Designing an antibody against a bacterial flavin reductase-like protein

This site poses a problem of mixed chemistry. Its strands, loops and helical edge put positive and negative side chains beside polar groups and small hydrophobic patches, and a binder has to complement them all at once.

The target, a bacterial flavin reductase-like domain-containing protein: MPLSADHFKSAMRRWGSGVSILTTRREGGIMGITVSSFCSVSLAPPMILVCIDKKARSHQLIERHRAFAINVLKTGQERLSELAAGHAGEQGNWLEGVPYRKAETGAPILNECLAWFDCTLQAIHDGGDHTIFVARVEAAGHSEGRPLLYYEGDYHRLAEPRPRHHGGSRPGQERKP

The starting antibody Fv: VH: EVQLVESGGGLVQPGKSLKLSCEASGFTFDDYAMHWVRQAPGRGLESVAYISVSGRLAKYADAVKGRFTVSRDNAKNLLFLQMNILKSEDTAMYYCARGILQLDYWGQGTMVTVSS VL: DIQMTQSPSSLPASLGDRVTINCQASQDINRNVNWYQQKPGKAPKLLIYYAKLLFDGVPSRFSGSGSGRDSSFTISSLESEDIGSYYCQQSFDRPFTFGPGTKLEIK

The predicted pose of the binder on its target:
């Protein structure tokens, strides 16, 4: 029996992730789309990939401009994530009033983000109802903050790191003379 | 309407210098990486130089490396090519073009002739 | 720099013919190749990028294909306005080098 879409989604919700926004140029502004399908591909040259719905307007802009940026979000940017996810219709993806700048490719980079990757499109692969965009990273940066996380359909915050066992040693402490 | 207009070509003696300009209009100049491409009379196209949107990254063809310098002034919508130590082999029509991975708009070119 | 070759260097053809131009890179460039048309006395125009994607306003009789080191460009039915020179260009690594060109002529 084929795997249902609901069963697939249920299993995928167990995979926690960061949250990012892919940004592209648009006539009269910018366009952003919330993505969680971002991953690292290569160190030499530096490369990443992202998967974009073939029906999304950002898909056409990525192919046309051959450039985009990935903006990793911080805790506190939940509303921006919801806006770029399309929950306010297509105009939400325009990111009106959201400050941005440029680095090397002309792709817009959000002024406020935890990390950013300024990319040129290297390869395009079919991924069913999505396209896999593999890109070379021309410039990147990061800032202080904690990541915005997504798990089980909800946003989460990174907890403080757990203290390590420092009083002599981890379980090996019970073997001290 | 997108326009790219090259200028600064002319007749010059070997060993001398020349500076080409390209004025952009009808689009947001600092959204685009820029290129210089040349074509010797009766010959094919040859990449000369690339410059990133910010102007911080530049790449050159081997034939011009060390002699030519590409730069841009984003406030004035200008692209430049400083050509030093010119050789007869540098005789060509010089085009400016825009684009990060493909060159979607080209100027009409400016002719540079290097002859003694 | 990546070396690009083209064949044929000159291509006489008749109106209505299917025309194919081949391009080869000195290394694997995946599908990172563009195709340009240049009419005599004019600046080049972009036709195809990323091996097979048509640039805006380019007629559907133009197409491209290829991957790895080998790419091709096809005009399905030659029209008189298609006369000119055609260049491939790799877009894999800078500087983006061109092939030597193919001159398309009507017999």
């Amino acid at each position: 029996m084929p795997l249902s879409a609901d069963h697939f989604k249920s299993a995928m919700r167990r995979w926690g992730s960061g949250v990012s926004i892919l940004t592209t140029r648009r006539e009269g502004g910018i366009m952003g789309i919330t993505v969680s399908s971002f991953c690292s591909v290569s160190l030499a040259p530096p490369m990443i990939l992202v998967c974009i719905d073939k029906k999304a307007r950002s898909h056409q802009l990525i192919e046309r401009h051959r450039a985009f940026a990935i903006n990793v979000l911080k805790t506190g940017q939940e509303r921006l994530s919801e806006l770029a996810a399309g929950h306010a219709g297509e105009q939400g993806n325009w990111l009106e009033g959201v400050p941005y700048r440029k680095a090397e490719t002309g792709a817009p980079i959000l002024n406020e983000c935890l990390a950013w990757f300024d990319c040129t499109l290297q390869a395009i692969h079919d991924g069913g109802d999505h396209t896999i965009f593999v890109a070379r990273v021309e410039a990147a940066g990061h800032s202080e903050g904690r990541p915005l996380l997504y798990y089980e359909g909800d946003y989460h915050r990174l907890a403080e790191p757990r203290p390590r066992h420092h009083g002599g040693s981890r379980p090996g402490q019970e073997r001290k003379p | 309407e997108v326009q790219l207009v090259e200028s600064g070509g002319g007749l010059v003696q070997p060993g001398k210098s020349l500076k080409l300009s390209c004025e952009a209009s009808g689009f947001t100049f600092d959204d685009y990486a820029m290129h210089w491409v040349r074509q010797a009379p009766g010959r094919g196209l040859e990449s000369v130089a690339y410059i990133s949107v910010s102007g911080r990254l530049a790449k050159y063809a081997d034939a011009v490396k060390g002699r030519f310098t590409v730069s841009r002034d984003n406030a004035k919508n200008l692209l430049f090519l400083q050509m030093n130590i010119l050789k007869s082999e540098d005789t060509a029509m010089y085009y400016c073009a825009r684009g990060i991975l493909q060159l979607d708009y080209w100027g009409q070119g400016t002719m540079v002739t290097v002859s003694s | 720099d990546i070396q690009m070759t083209q064949s044929p260097s000159s291509l006489p053809a008749s109106l209505g013919d299917r025309v194919t131009i081949n391009c080869q890179a000195s290394q694997d460039i995946n599908r990172n190749v563009n195709w340009y048309q240049q009419k005599p006395g004019k600046a080049p125009k972009l036709l195809i990028y990323y091996a097979k994607l048509l640039f805006d306003g380019v007629p559907s009789r133009f197409s491209g294909s290829g991957s790895g080191r080998d790419s091709s460009f096809t005009i399905s039915s030659l029209e008189s306005e298609d006369i000119g020179s055609y260049y491939c260009q790799q877009s894999f690594d800078r500087p983006f080098t061109f092939g030597p060109g193919t001159k398309l002529e009507i017999k």

Nothing here is measured in a lab: all structures and effects on binding are computed predictions. HC and LC mark the antibody's heavy and light chains, and residues without either label belong to the target. Numbering is sequential along each chain. Each design is compared with the reference, the best design up to that point.

Q: Consider I to Q at HC position 100. Does it raise, lower or preserve predicted binding?

A: It preserves it. In CDR-H3, HC I100 rests against R66, T105 and T120. Glutamine gives up R66, keeps the threonines and hydrogen-bonds to the E104 backbone, apparently an even trade. The reference stays.

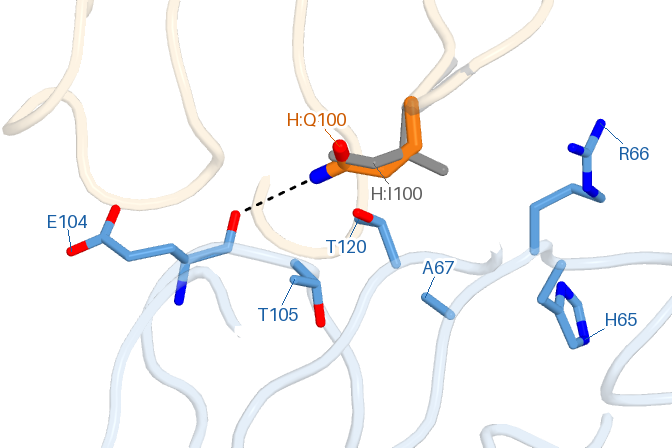
I to Q at HC position 100 near R66, E104, T105 and T120, with the old side chain gray, the new one orange and target residues blue. These views use one predicted model apiece and draw its polar contacts as dashes; the description keeps to bonds found in a majority of the models.

Q: With D to N at LC position 93, is predicted binding tightened or loosened?

A: Seemingly neither. LC D93, in CDR-L3, forms a salt bridge with R136, which neutral asparagine only grazes. The charge appears dispensable, and the reference stays.

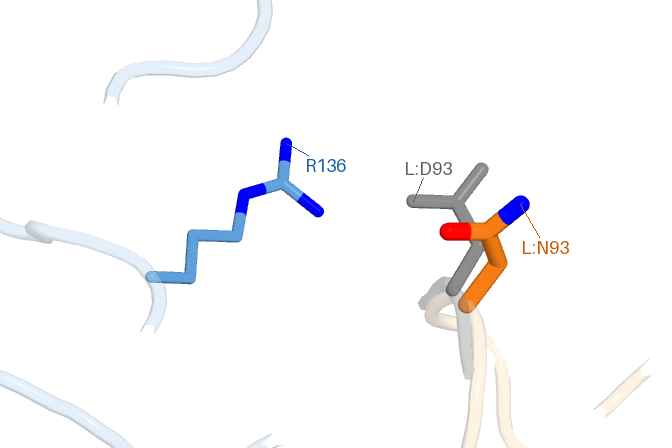
D to N at LC position 93, beside R136.

Q: Would D to T at HC position 31 disrupt binding?

A: Yes, severely, by prediction. HC D31, in CDR-H1, pairs with K102, leans on R25 and hydrogen-bonds to it through its own backbone. The threonine design yields no reliable pose, so its contacts are unknown. Losing an acid between basic residues is a plausible cause. Aspartate stays.

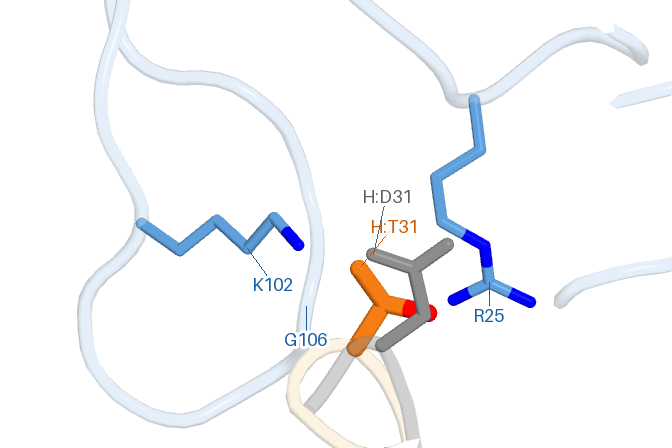
D to T at HC position 31, laid onto the earlier design's pose near R25 and K102.

Q: Would you expect D to W at LC position 93 to loosen the binder's hold?

A: Yes, the modelled hold loosens greatly. Tryptophan lies against R136 in place of the salt bridge, and LC Y49 gains contact with R64. Since asparagine is tolerated here, bulk is a likelier problem than lost charge. The replacement is dropped.

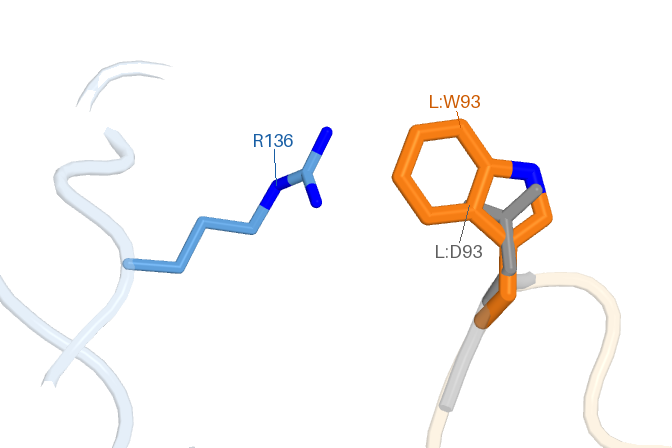
D to W at LC position 93, beside R136.

Q: Do L to K at HC position 57 and I to V at HC position 100 together bring a gain in affinity?

A: Yes, predicted affinity improves. In CDR-H2, HC K57 keeps leucine's packing against E104 and adds a hydrogen bond to the E138 backbone. The smaller HC V100 retains T105 but leaves R66 and T120. Meanwhile, R25 gains a hydrogen bond from HC Y32 and loses the one to HC D31. Lysine may suit its acidic neighbors, but neither replacement can be credited alone. Both enter the new reference.

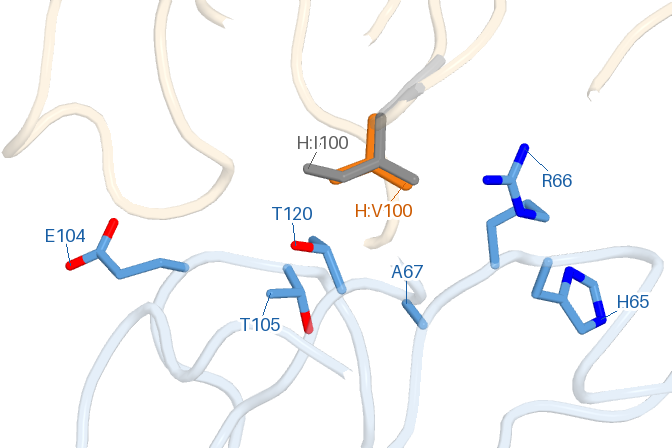
I to V at HC position 100, near R66, T105 and T120.

Q: Do K to L at HC position 57 and F to D at LC position 55 leave binding unchanged?

A: Yes, essentially unchanged in the prediction. The restored leucine has none of lysine's steady contacts with E104 and E138. In CDR-L2, LC F55 only brushes R64, and aspartate finds no lasting partner. Lysine thus looks nonessential, although the replacements could offset each other. Neither is kept.

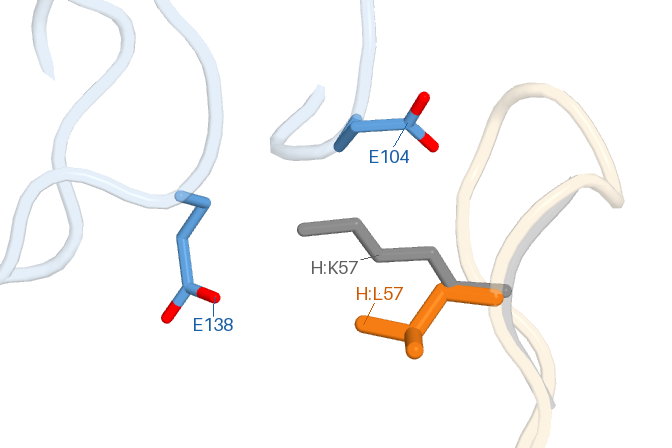
K to L at HC position 57, near E104 and E138.

Q: Consider N to L at LC position 30. Does it raise, lower or preserve predicted binding?

A: It raises it. In CDR-L1, asparagine skims A123, and leucine skims both Q122 and A123. LC F92 gains packing against Q122, and the HC D31 backbone bond to R25 returns. Leucine's own contacts are too light to explain the gain, so it may help the neighboring loops settle. This design becomes the reference.

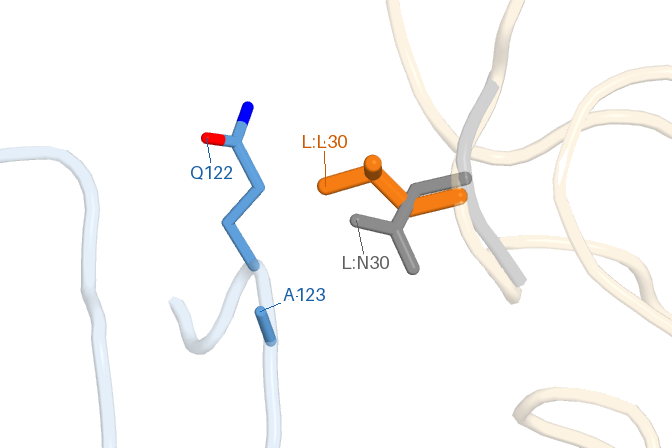
N to L at LC position 30, beside Q122 and A123.

Q: With D to N at LC position 93 on this reference, is predicted binding tightened or loosened?

A: Neither, by the look of it. A hydrogen bond to R136 takes the place of the salt bridge, suggesting again that a small polar side chain suffices. Aspartate stays.

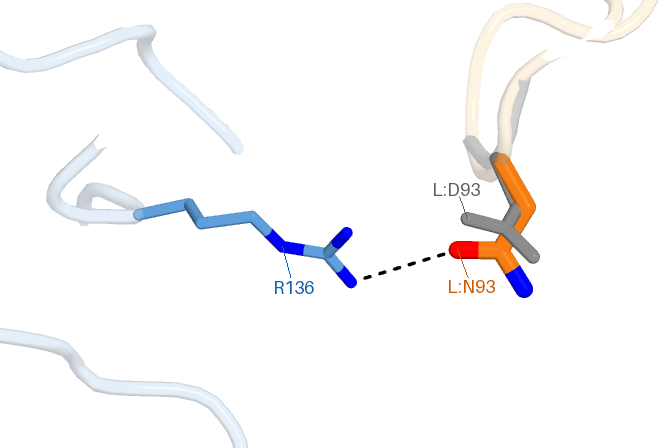
D to N at LC position 93, with R136.

Q: Would Y to Q at LC position 49 disrupt binding?

A: Yes, predicted binding falls sharply. This framework tyrosine lies against R66. Glutamine instead hydrogen-bonds to the E63 backbone, and HC Q102 loses its hydrogen bond to R66. The ring probably holds the arginine in place for other partners. Tyrosine stays.

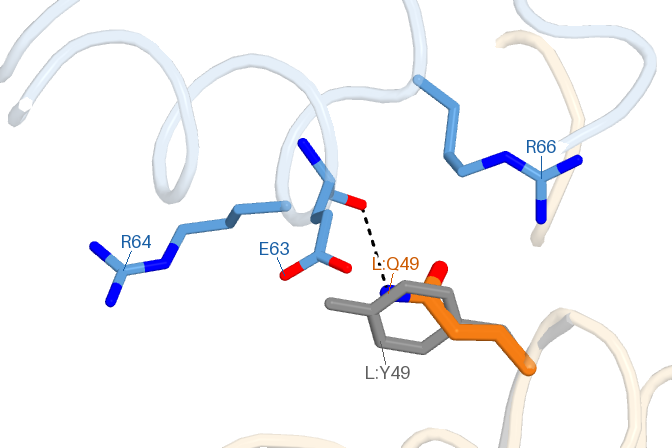
Y to Q at LC position 49, near E63, R64 and R66.

Q: Would you expect S to N at HC position 52 to loosen the binder's hold?

A: Yes, it is predicted to loosen a great deal. HC S52, in CDR-H2, sits snugly against E104 and hydrogen-bonds to it. Asparagine keeps the bond but not the packing. The HC D31 backbone bond to R25 and the HC L101 contact with T120 also go, suggesting that the larger side chain shifts the heavy chain's fit. Serine stays.

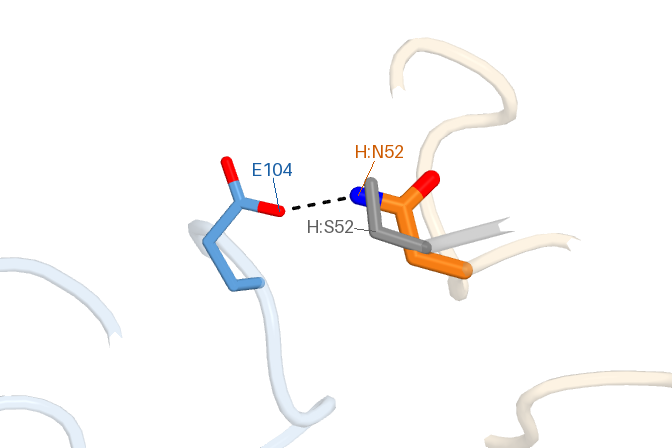
S to N at HC position 52, beside E104.

Q: Is F to Y at LC position 92 a gain-of-affinity replacement?

A: No, computed affinity is about the same. Either ring in CDR-L3 rests on Q122, and the added hydroxyl makes no new bond to the target. The reference stays.

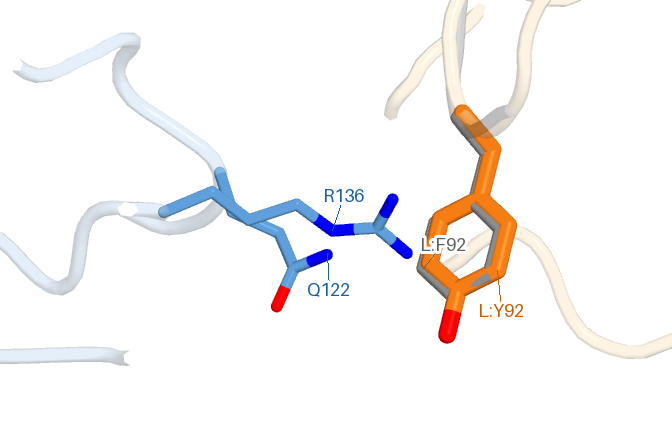
F to Y at LC position 92, near Q122 and R136.

Q: Do A to V at HC position 33 and K to Y at LC position 52 leave binding unchanged?

A: Yes, about unchanged as modelled. In CDR-H1, valine just reaches E104 and T105, where alanine has no steady contact. Neither residue at LC position 52, in CDR-L2, engages the target. HC V100 gains packing on R66, while the LC N32 hydrogen bond to R66 and the LC R94 salt bridge to E138 disappear. These shifts may cancel. Neither replacement is kept.

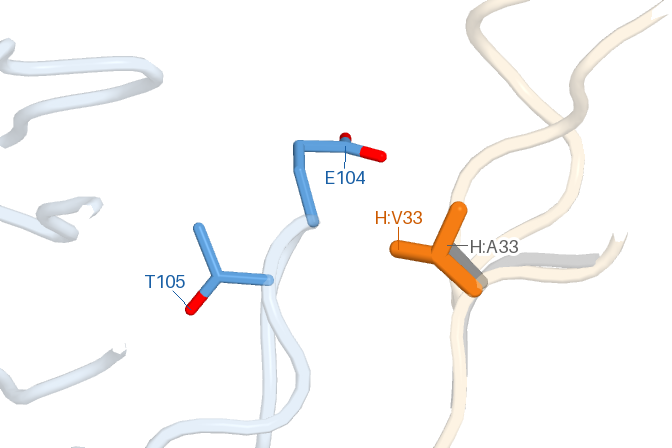
A to V at HC position 33, near E104 and T105.

Q: Consider V to N at HC position 53. Does it raise, lower or preserve predicted binding?

A: It lowers it greatly. HC V53, in CDR-H2, nestles against E104, T105 and G106, and its backbone hydrogen-bonds to that of E104. Asparagine retains only the E104 packing. HC Q102 gains packing on R66, but HC D31 loses its backbone bond to R25. A compact nonpolar side chain seems to seat this loop. Valine stays.

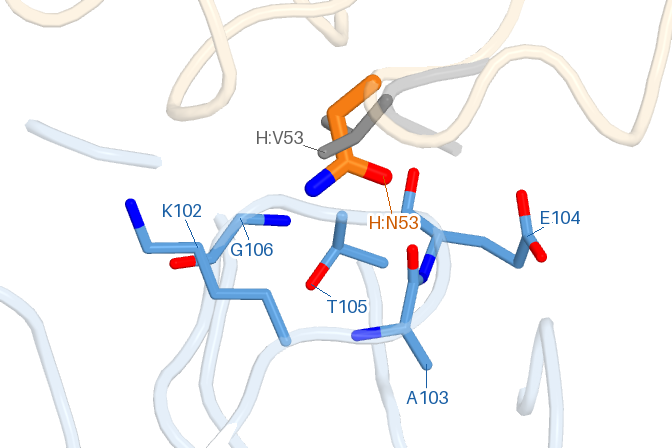
V to N at HC position 53, beside E104, T105 and G106.

Q: With Y to D at LC position 50, is predicted binding tightened or loosened?

A: Much loosened, by the look of it. LC Y50, in CDR-L2, spans R66, A123 and I124 and hydrogen-bonds to the I124 backbone. Aspartate still touches R66 and forms a salt bridge with it, and HC Q102 gains packing there, but A123 and I124 are abandoned. The charge pair apparently cannot replace the ring's broad coverage. Tyrosine stays.

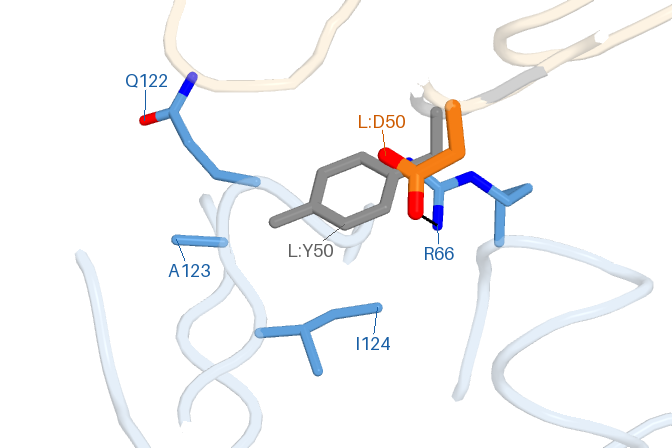
Y to D at LC position 50, near R66, A123 and I124.

Q: Would A to K at HC position 58 disrupt binding?

A: No, predicted binding looks undisturbed. Neither side chain at this CDR-H2 position makes steady contact with the target. HC K57 gains a salt bridge to E138, while HC V53 loses touch with G106. The reference stays.

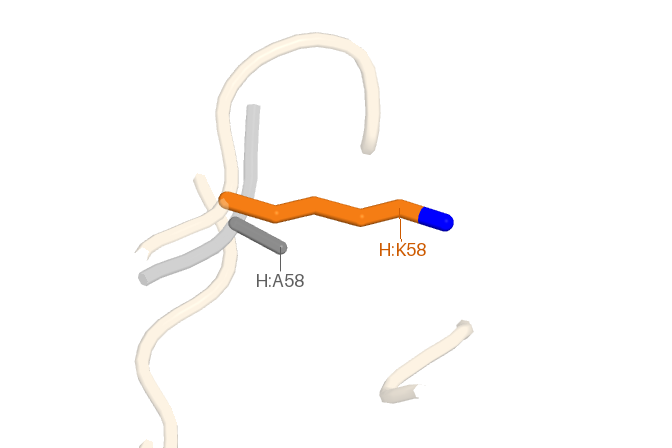
A to K at HC position 58, with no target residue close enough to be drawn.

The best design overall carries L to K at HC position 57, I to V at HC position 100 and N to L at LC position 30. Its interface is confidently modelled, and it is predicted to bind better than the start.

Its sequence: VH: EVQLVESGGGLVQPGKSLKLSCEASGFTFDDYAMHWVRQAPGRGLESVAYISVSGRKAKYADAVKGRFTVSRDNAKNLLFLQMNILKSEDTAMYYCARGVLQLDYWGQGTMVTVSS VL: DIQMTQSPSSLPASLGDRVTINCQASQDILRNVNWYQQKPGKAPKLLIYYAKLLFDGVPSRFSGSGSGRDSSFTISSLESEDIGSYYCQQSFDRPFTFGPGTKLEIK

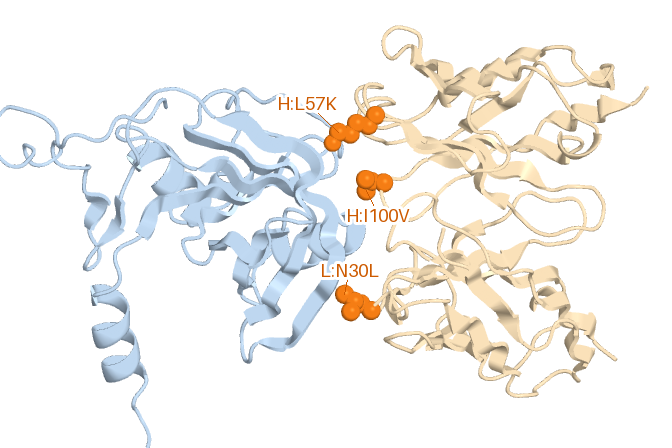
The final complex, with the target pale blue, the binder pale orange and side chains that differ from the start as orange spheres.

The predictions favor an acid at HC D31, facing R25 and K102. Against the E104 to G106 loop, they favor a small hydroxyl at HC S52 and a compact hydrophobe at HC V53. They favor aromatic rings at LC Y49 and LC Y50 around R66, with the latter reaching A123 and I124. Leucine is preferred at LC position 30, and HC K57 and HC V100 are supported as a pair.

There is more latitude at LC position 92, which accepts F or Y, and LC position 93, which accepts D or N. The predictions argue against bulk beside R136, a larger side chain at HC position 52, losing the acid at HC position 31, and trading close nonpolar or aromatic packing at HC position 53 or LC positions 49 and 50 for a polar side chain.